# Design review: a minibinder for a DUF86 domain-containing protein

The surface this binder covers is mostly helical, with short stretches of loop, and it mixes nonpolar side chains with charged ones, many of them acidic. It belongs to a DUF86 domain-containing protein from the Patescibacteria group. The binder has 85 residues and meets the target through its second, third and fourth helices. Every structure here is predicted, and every verdict on binding is computed from those models rather than measured.

Target sequence: MNRDDAYLAYMRDAIRKIEQFTAGTDVNSFARDEKTQSAVMLQLMLIGEMAKKLFETTKASFKLPWKEIAGFRDRVIHDYYDMDLDIIWDTVREDIPALKEVLGQANA

Starting binder sequence: MSGLARELFREITEAIRRVVGGEITYDEFIRELRRLLRRASSMSRRELRGLWLEVMREAGRRNPNLPAEVQAIVSWRFHFFLFSQ

Predicted complex (target, then binder):
Amino acid sequence: MNRDDAYLAYMRDAIRKIEQFTAGTDVNSFARDEKTQSAVMLQLMLIGEMAKKLFETTKASFKLPWKEIAGFRDRVIHDYYDMDLDIIWDTVREDIPALKEVLGQANA
Amino acid sequence: MSGLARELFREITEAIRRVVGGEITYDEFIRELRRLLRRASSMSRRELRGLWLEVMREAGRRNPNLPAEVQAIVSWRFHFFLFSQ
């Protein structure tokens, strides 16, 4: 198993966790749940970290905005205490499903 | 929408049409979207989120089966840019 297969699997796991953590919630309940907010932000940071570690050849296999995905890790870390929860929620509801679809199923 | 927002809406919507139609590659689309959004530095977060919503609504209307790659490129770019505000 090459290391990029492991990183992709970690990204898919993080996506699955974000979906589990936010199942059945809306933006208002998310805004009141600091534990879930922290758990989601950790998973977003991990997605960005794994994206940073991928070889360019692996990145070329997926038509994704890798710079933006990887840069999200830096933005979450830099702005953790001043994070705009509406933007995080938009990311959970729109960006994560699109990323999931492009990455497809768990690595076989 | 402001005049700048209307211009960006048209240009981003046209870029989406071109990538969906195969006139430009996904790499060219990513670069073009980055270039277009650099012009939006004076827009407020509210205006930018409004622009994003209008772009996605129009793209969905024109393309009922909008590729997930296009959705990801547009939405991640907008939200990454919004953090930079």

Each step is compared with the current lead, initially the starting binder.

## 1. p.Ala68Thr and p.Phe80Asn

The pair p.Ala68Thr and p.Phe80Asn, both in binder helix 4, comes out far behind in the prediction. In the current lead, Ala68 rests against target Glu101, while Phe80 lies across target Glu68, Gly71 and Arg75. The variant cannot be placed reliably on the target. Trading a broad ring for a small amide plausibly costs packing, but the two effects cannot be separated.

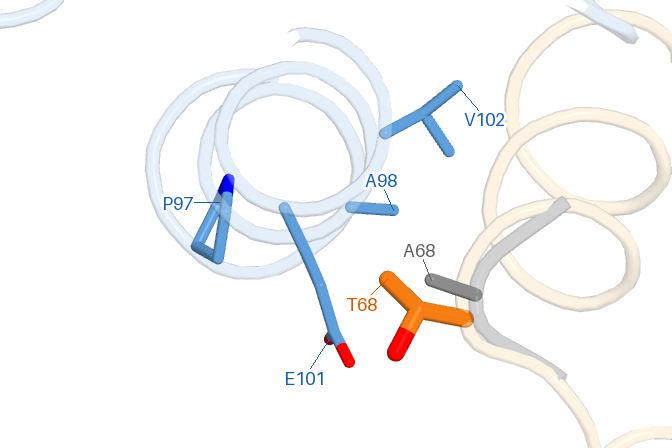
Binder p.Ala68Thr, overlaid on the current lead's pose, with the old side chain gray, the new one orange and target Pro97, Ala98, Glu101 and Val102 blue. Dashes in these pictures mark polar contacts in a single prediction; a bond that most other predictions lack is treated as absent in the text.

## 2. p.Arg34His and p.Ser75Thr

With p.Arg34His in helix 2 and p.Ser75Thr in helix 4, the binder falls far behind in the prediction. Arg34 lies against target Lys67 and forms a salt bridge with target Glu68, and Ser75 only grazes target Asp95. The variant's placement is uncertain. Histidine is shorter than arginine and usually neutral, while threonine adds a methyl group near the target, so either could be responsible.

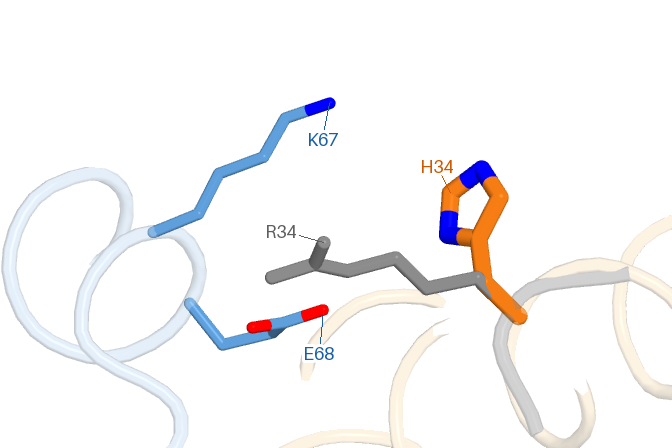
Binder p.Arg34His, overlaid on the current lead's pose, beside target Lys67 and Glu68.

## 3. p.Ala72Ser and p.Ile73Trp

The prediction puts the helix 4 pair p.Ala72Ser and p.Ile73Trp behind the current lead. The original residues make nonpolar contacts, Ala72 with target Ala98 and Ile73 with target Pro65. No dependable arrangement emerges for the variant. A hydroxyl or a bulky indole may suit this close-fitting patch poorly.

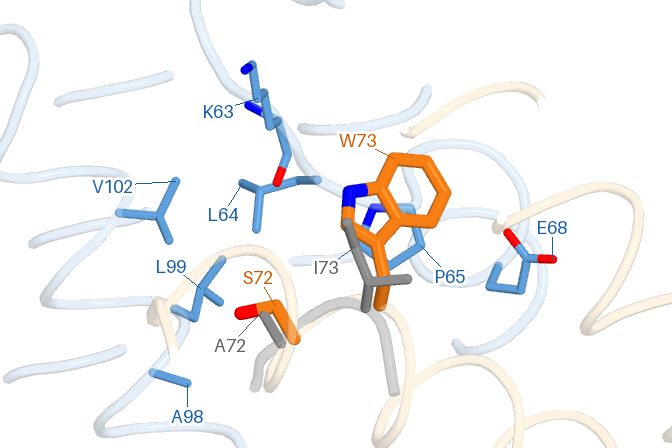
Binder p.Ala72Ser and p.Ile73Trp, with target residues including Leu64, Pro65, Ala98 and Leu99.

## 4. p.Ala68Tyr and p.Trp76Arg

Combining p.Ala68Tyr and p.Trp76Arg in helix 4 leaves the design far behind in the prediction. Ala68 meets target Glu101, whereas Trp76 nestles among target Pro65, Ile69, Phe72, Thr91, Asp95 and Leu99 and hydrogen-bonds to the backbone of that aspartate. The variant has no trustworthy bound model. Putting a charge in this largely nonpolar pocket is the likelier cause, although the tyrosine may contribute.

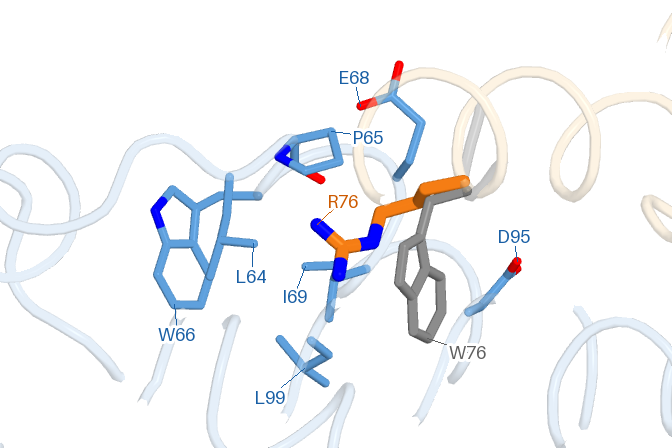
Binder p.Trp76Arg, overlaid on the current lead's pose, near target Pro65, Ile69, Asp95 and Leu99.

## 5. p.Glu69Trp and p.Phe83Asp

The helix 4 substitutions p.Glu69Trp and p.Phe83Asp come out behind by a wide predicted margin. Glu69 lies along target Lys63 and Val102, and Phe83 fits against target Phe72, Arg75, Met83, Ile87 and Ile88. How the variant would sit is unresolved. A carboxylate is probably costly among those mostly hydrophobic neighbours, but the added tryptophan cannot be ruled out.

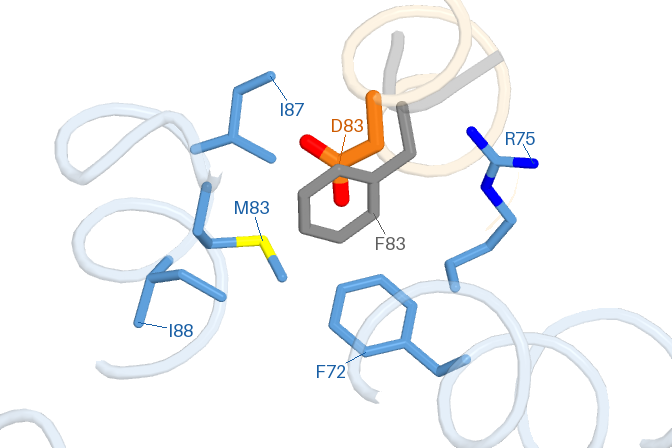
Binder p.Phe83Asp, overlaid on the current lead's pose, among target Phe72, Arg75, Met83, Ile87 and Ile88.

## 6. p.Ile30Ala

On its own, p.Ile30Ala in helix 2 comes out behind in the prediction. Ile30 only brushes target Leu64 and Pro65, yet the alanine variant cannot be positioned with confidence. Such light contact hardly explains the result. The isoleucine may help hold the binder's own helices in place.

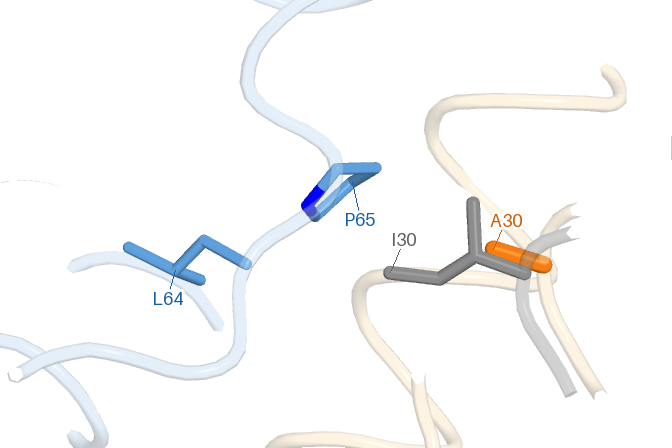
Binder p.Ile30Ala, with target Leu64 and Pro65.

## 7. p.Gly60Lys and p.Phe80Tyr

Together, p.Gly60Lys in helix 3 and p.Phe80Tyr in helix 4 come out far ahead in the prediction, and both enter the current lead. Gly60 has no consistent target partner, but Lys60 forms a salt bridge with target Glu94. Tyr80 keeps the phenylalanine's contacts with target Glu68, Gly71 and Arg75.

The new charge pair is an attractive explanation, and lysine also favors a helix more than glycine does. Tyrosine's hydroxyl may suit its charged neighbours too, so neither substitution can take the credit alone.

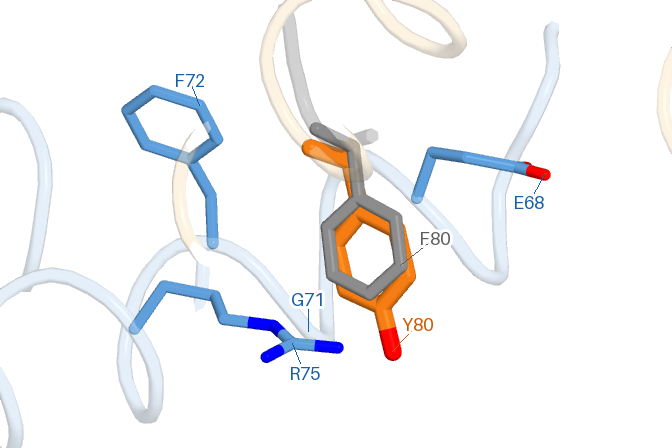
Binder p.Phe80Tyr, with target Glu68, Gly71, Phe72 and Arg75.

## 8. p.Arg34Glu and p.Glu69Met

Introducing p.Arg34Glu and p.Glu69Met puts the binder far behind in the prediction. Arg34 pairs with target Glu68 despite lying near the like charge of target Lys67, and Glu69 touches target Lys63 and Val102. The variant finds no convincing position. Charge reversal at binder position 34 could turn a salt bridge into repulsion, though methionine's share is unknown.

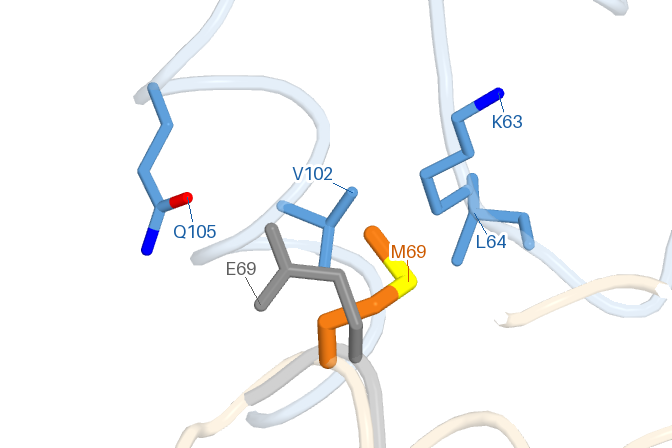
Binder p.Glu69Met, overlaid on the current lead's pose, near target Lys63, Leu64, Val102 and Gln105.

## 9. p.Arg49Asn

In helix 3, p.Arg49Asn lands behind the current lead in the prediction. Arg49 forms a salt bridge with target Asp90, which Asn49 scarcely reaches. This acidic site appears to reward a long, positively charged partner.

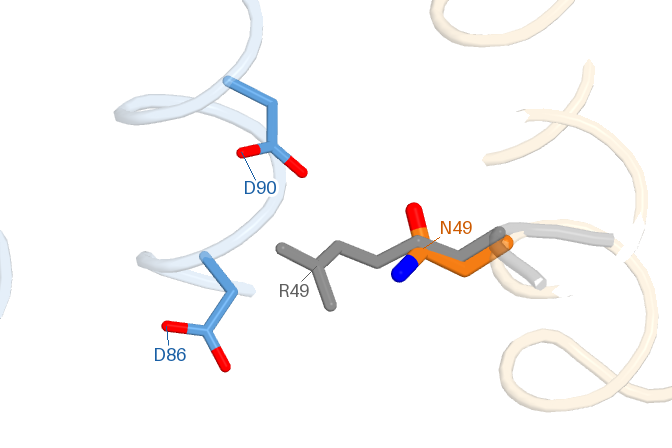
Binder p.Arg49Asn, with target Asp86 and Asp90.

## 10. p.Arg34Ala

The single substitution p.Arg34Ala comes out behind in the prediction. Alanine gives up both the salt bridge to target Glu68 and the packing against target Lys67, leaving no steady contact. With position 34 now isolated, arginine's interactions seem to outweigh any repulsion from the nearby lysine.

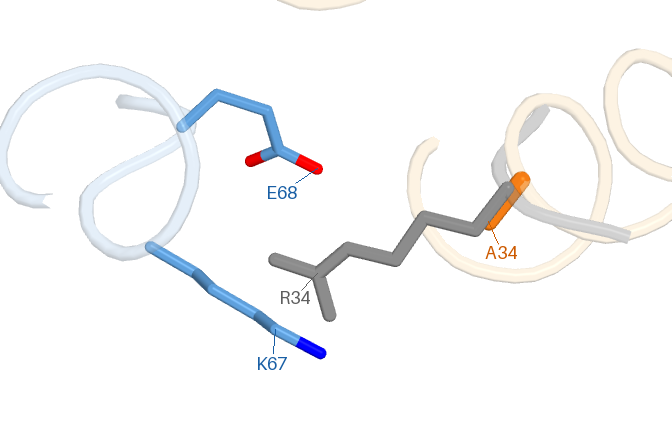
Binder p.Arg34Ala, with target Lys67 and Glu68.

## 11. p.Ser75Tyr

With p.Ser75Tyr, the design drops far behind in the prediction. Ser75 makes only glancing contact with target Glu94 and Asp95, and the tyrosine variant yields no reliable complex. Light contact need not mean spare room: helix 4 may pass too close to the target here to admit a ring.

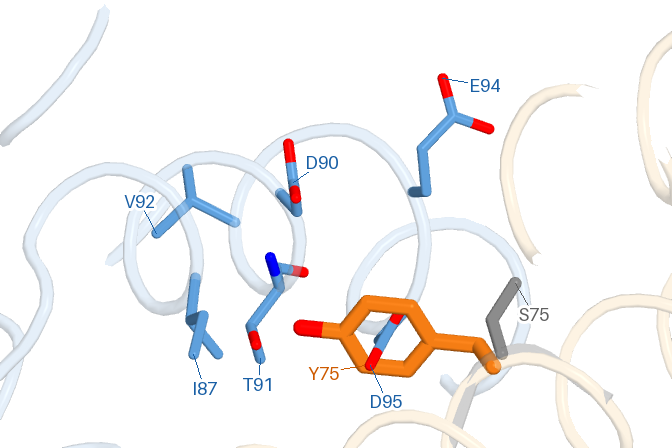
Binder p.Ser75Tyr, overlaid on the current lead's pose, near target Asp90, Thr91, Glu94 and Asp95.

## 12. p.His79Arg

The prediction places p.His79Arg, in helix 4, behind the current lead. His79 sits against target Phe72, Ile87, Asp90 and Asp95, hydrogen-bonding to the last. Arg79 keeps the first three neighbours, hydrogen-bonds to target Thr91 and forms a salt bridge with target Asp95.

Elsewhere, binder Ser75 settles against target Asp95, but binder Trp76 loses contact with target Pro65 and Ile96. The longer side chain may gain its polar bonds at the expense of the tryptophan's fit.

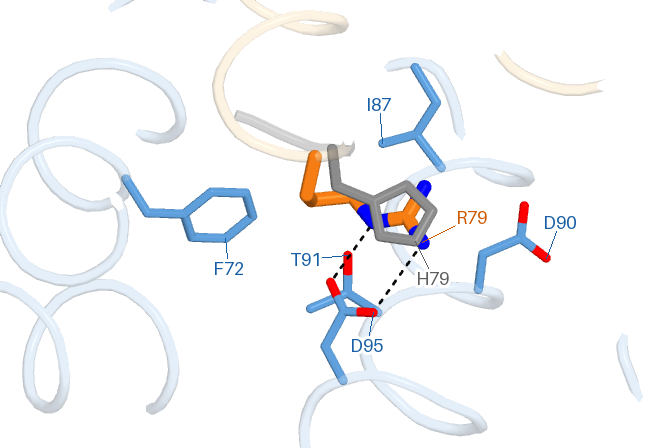
Binder p.His79Arg, with target Phe72, Ile87, Asp90, Thr91 and Asp95.

## 13. p.Ile30Ala

Repeated alongside Lys60 and Tyr80, p.Ile30Ala again comes out behind in the prediction. The faint contact with target Leu64 and Pro65 disappears. Binder Arg34 also stops packing against target Lys67, as does binder Ala72 against target Ala98. These indirect losses are consistent with Ile30 supporting the binding face.

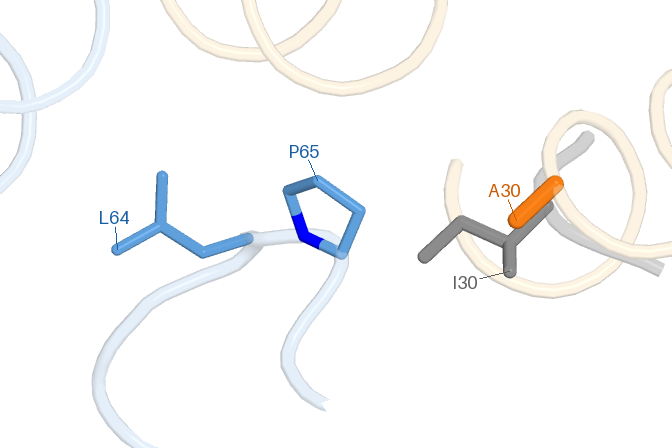
Binder p.Ile30Ala, shown beside target Leu64 and Pro65.

## 14. p.Ser75Gly

The substitution p.Ser75Gly moves the design far ahead in the prediction and is carried forward. Where serine skims target Glu94 and Asp95, glycine skims only the aspartate, and binder Trp76 gains contact with target Thr91. Although glycine generally destabilizes helices, removing the side chain may let this one seat more snugly. That reading also fits the setbacks with tyrosine and, less directly, threonine.

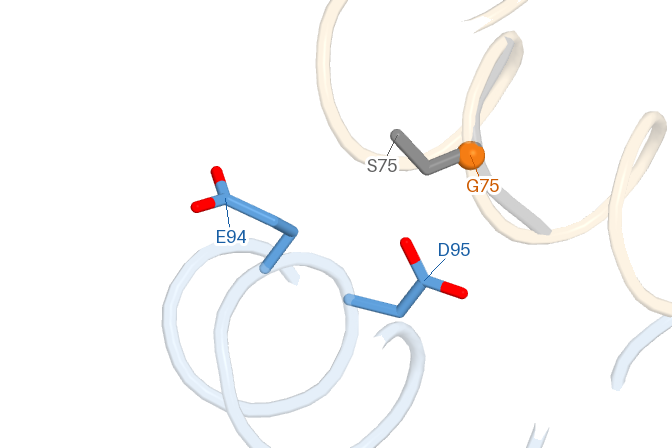
Binder p.Ser75Gly, with target Glu94 and Asp95.

## 15. p.Ala72Ile

The p.Ala72Ile variant comes out far behind in the prediction. Ala72 touches target Ala98, while Ile72 also reaches target Leu64, Pro65, Leu99 and Val102. However, binder Trp76 loses target Pro65 and its hydrogen bond to the backbone of target Asp95, instead contacting target Glu68 and bonding to that backbone. Binder Arg45 loses its salt bridge with target Asp84. The extra bulk seems to add local packing while displacing more valuable interactions.

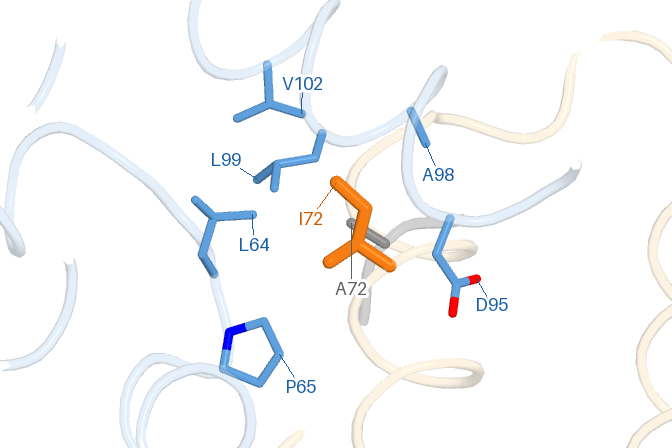
Binder p.Ala72Ile, with target Leu64, Pro65, Asp95, Ala98, Leu99 and Val102.

## 16. p.Phe83Leu

Near the end of helix 4, p.Phe83Leu comes out ahead in the prediction and joins the current lead. Leucine retains contact with target Phe72, Arg75 and Ile87 but gives up target Ile88. Meanwhile, binder Trp76 gains target Leu99, and binder Tyr80 gains target Phe72. A smaller side chain that remains hydrophobic may allow these rings to settle better.

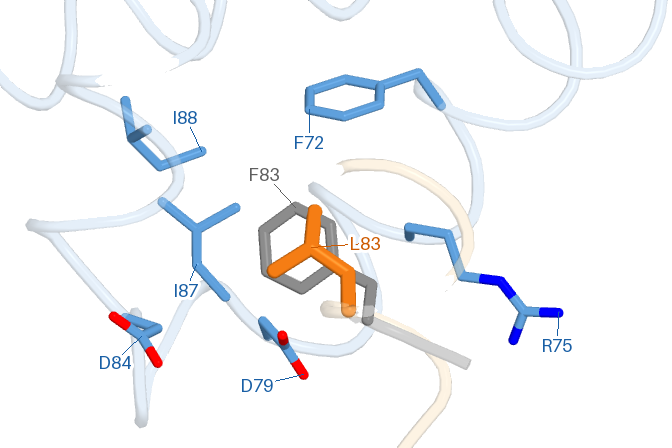
Binder p.Phe83Leu, with target Phe72, Arg75, Asp79, Asp84, Ile87 and Ile88.

## The resulting design

The best design overall carries p.Gly60Lys, p.Ser75Gly, p.Phe80Tyr and p.Phe83Leu. It comes out far ahead of the starting binder in the prediction, with a confidently modelled interface.

Final binder sequence: MSGLARELFREITEAIRRVVGGEITYDEFIRELRRLLRRASSMSRRELRGLWLEVMREAKRRNPNLPAEVQAIVGWRFHYFLLSQ

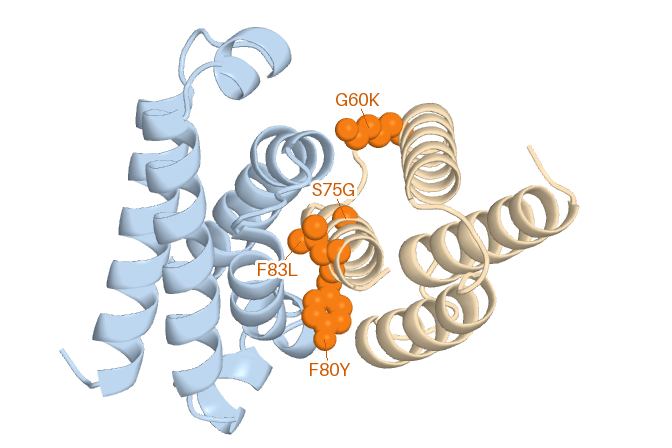
The whole final complex, with the target pale blue, the binder pale orange and side chains that differ from the start as orange spheres.

## What this target wants from a binder

The predictions favor a close-fitting helix 4 centred on binder Trp76, which fills a mostly nonpolar pocket and hydrogen-bonds to the backbone of target Asp95. Around it on the binder, they prefer alanine at 72, glycine at 75, histidine over arginine at 79 and leucine over phenylalanine at 83. An aromatic ring at 80 also appears useful, although positions 76 and 80 are only changed in paired substitutions.

At the rim, the models favor long, positive side chains facing acidic ones: binder Arg34, Arg45, Arg49 and Lys60 pair with target Glu68, Asp84, Asp90 and Glu94, respectively. Binder Ile30 seems worth keeping for support.

The predictions disfavor added bulk at binder positions 72 and 75, shortening Ile30, Arg34 or Arg49, and probably charged or small polar residues at 76, 80 and 83. They also argue against gaining new contacts at the cost of unsettling Trp76.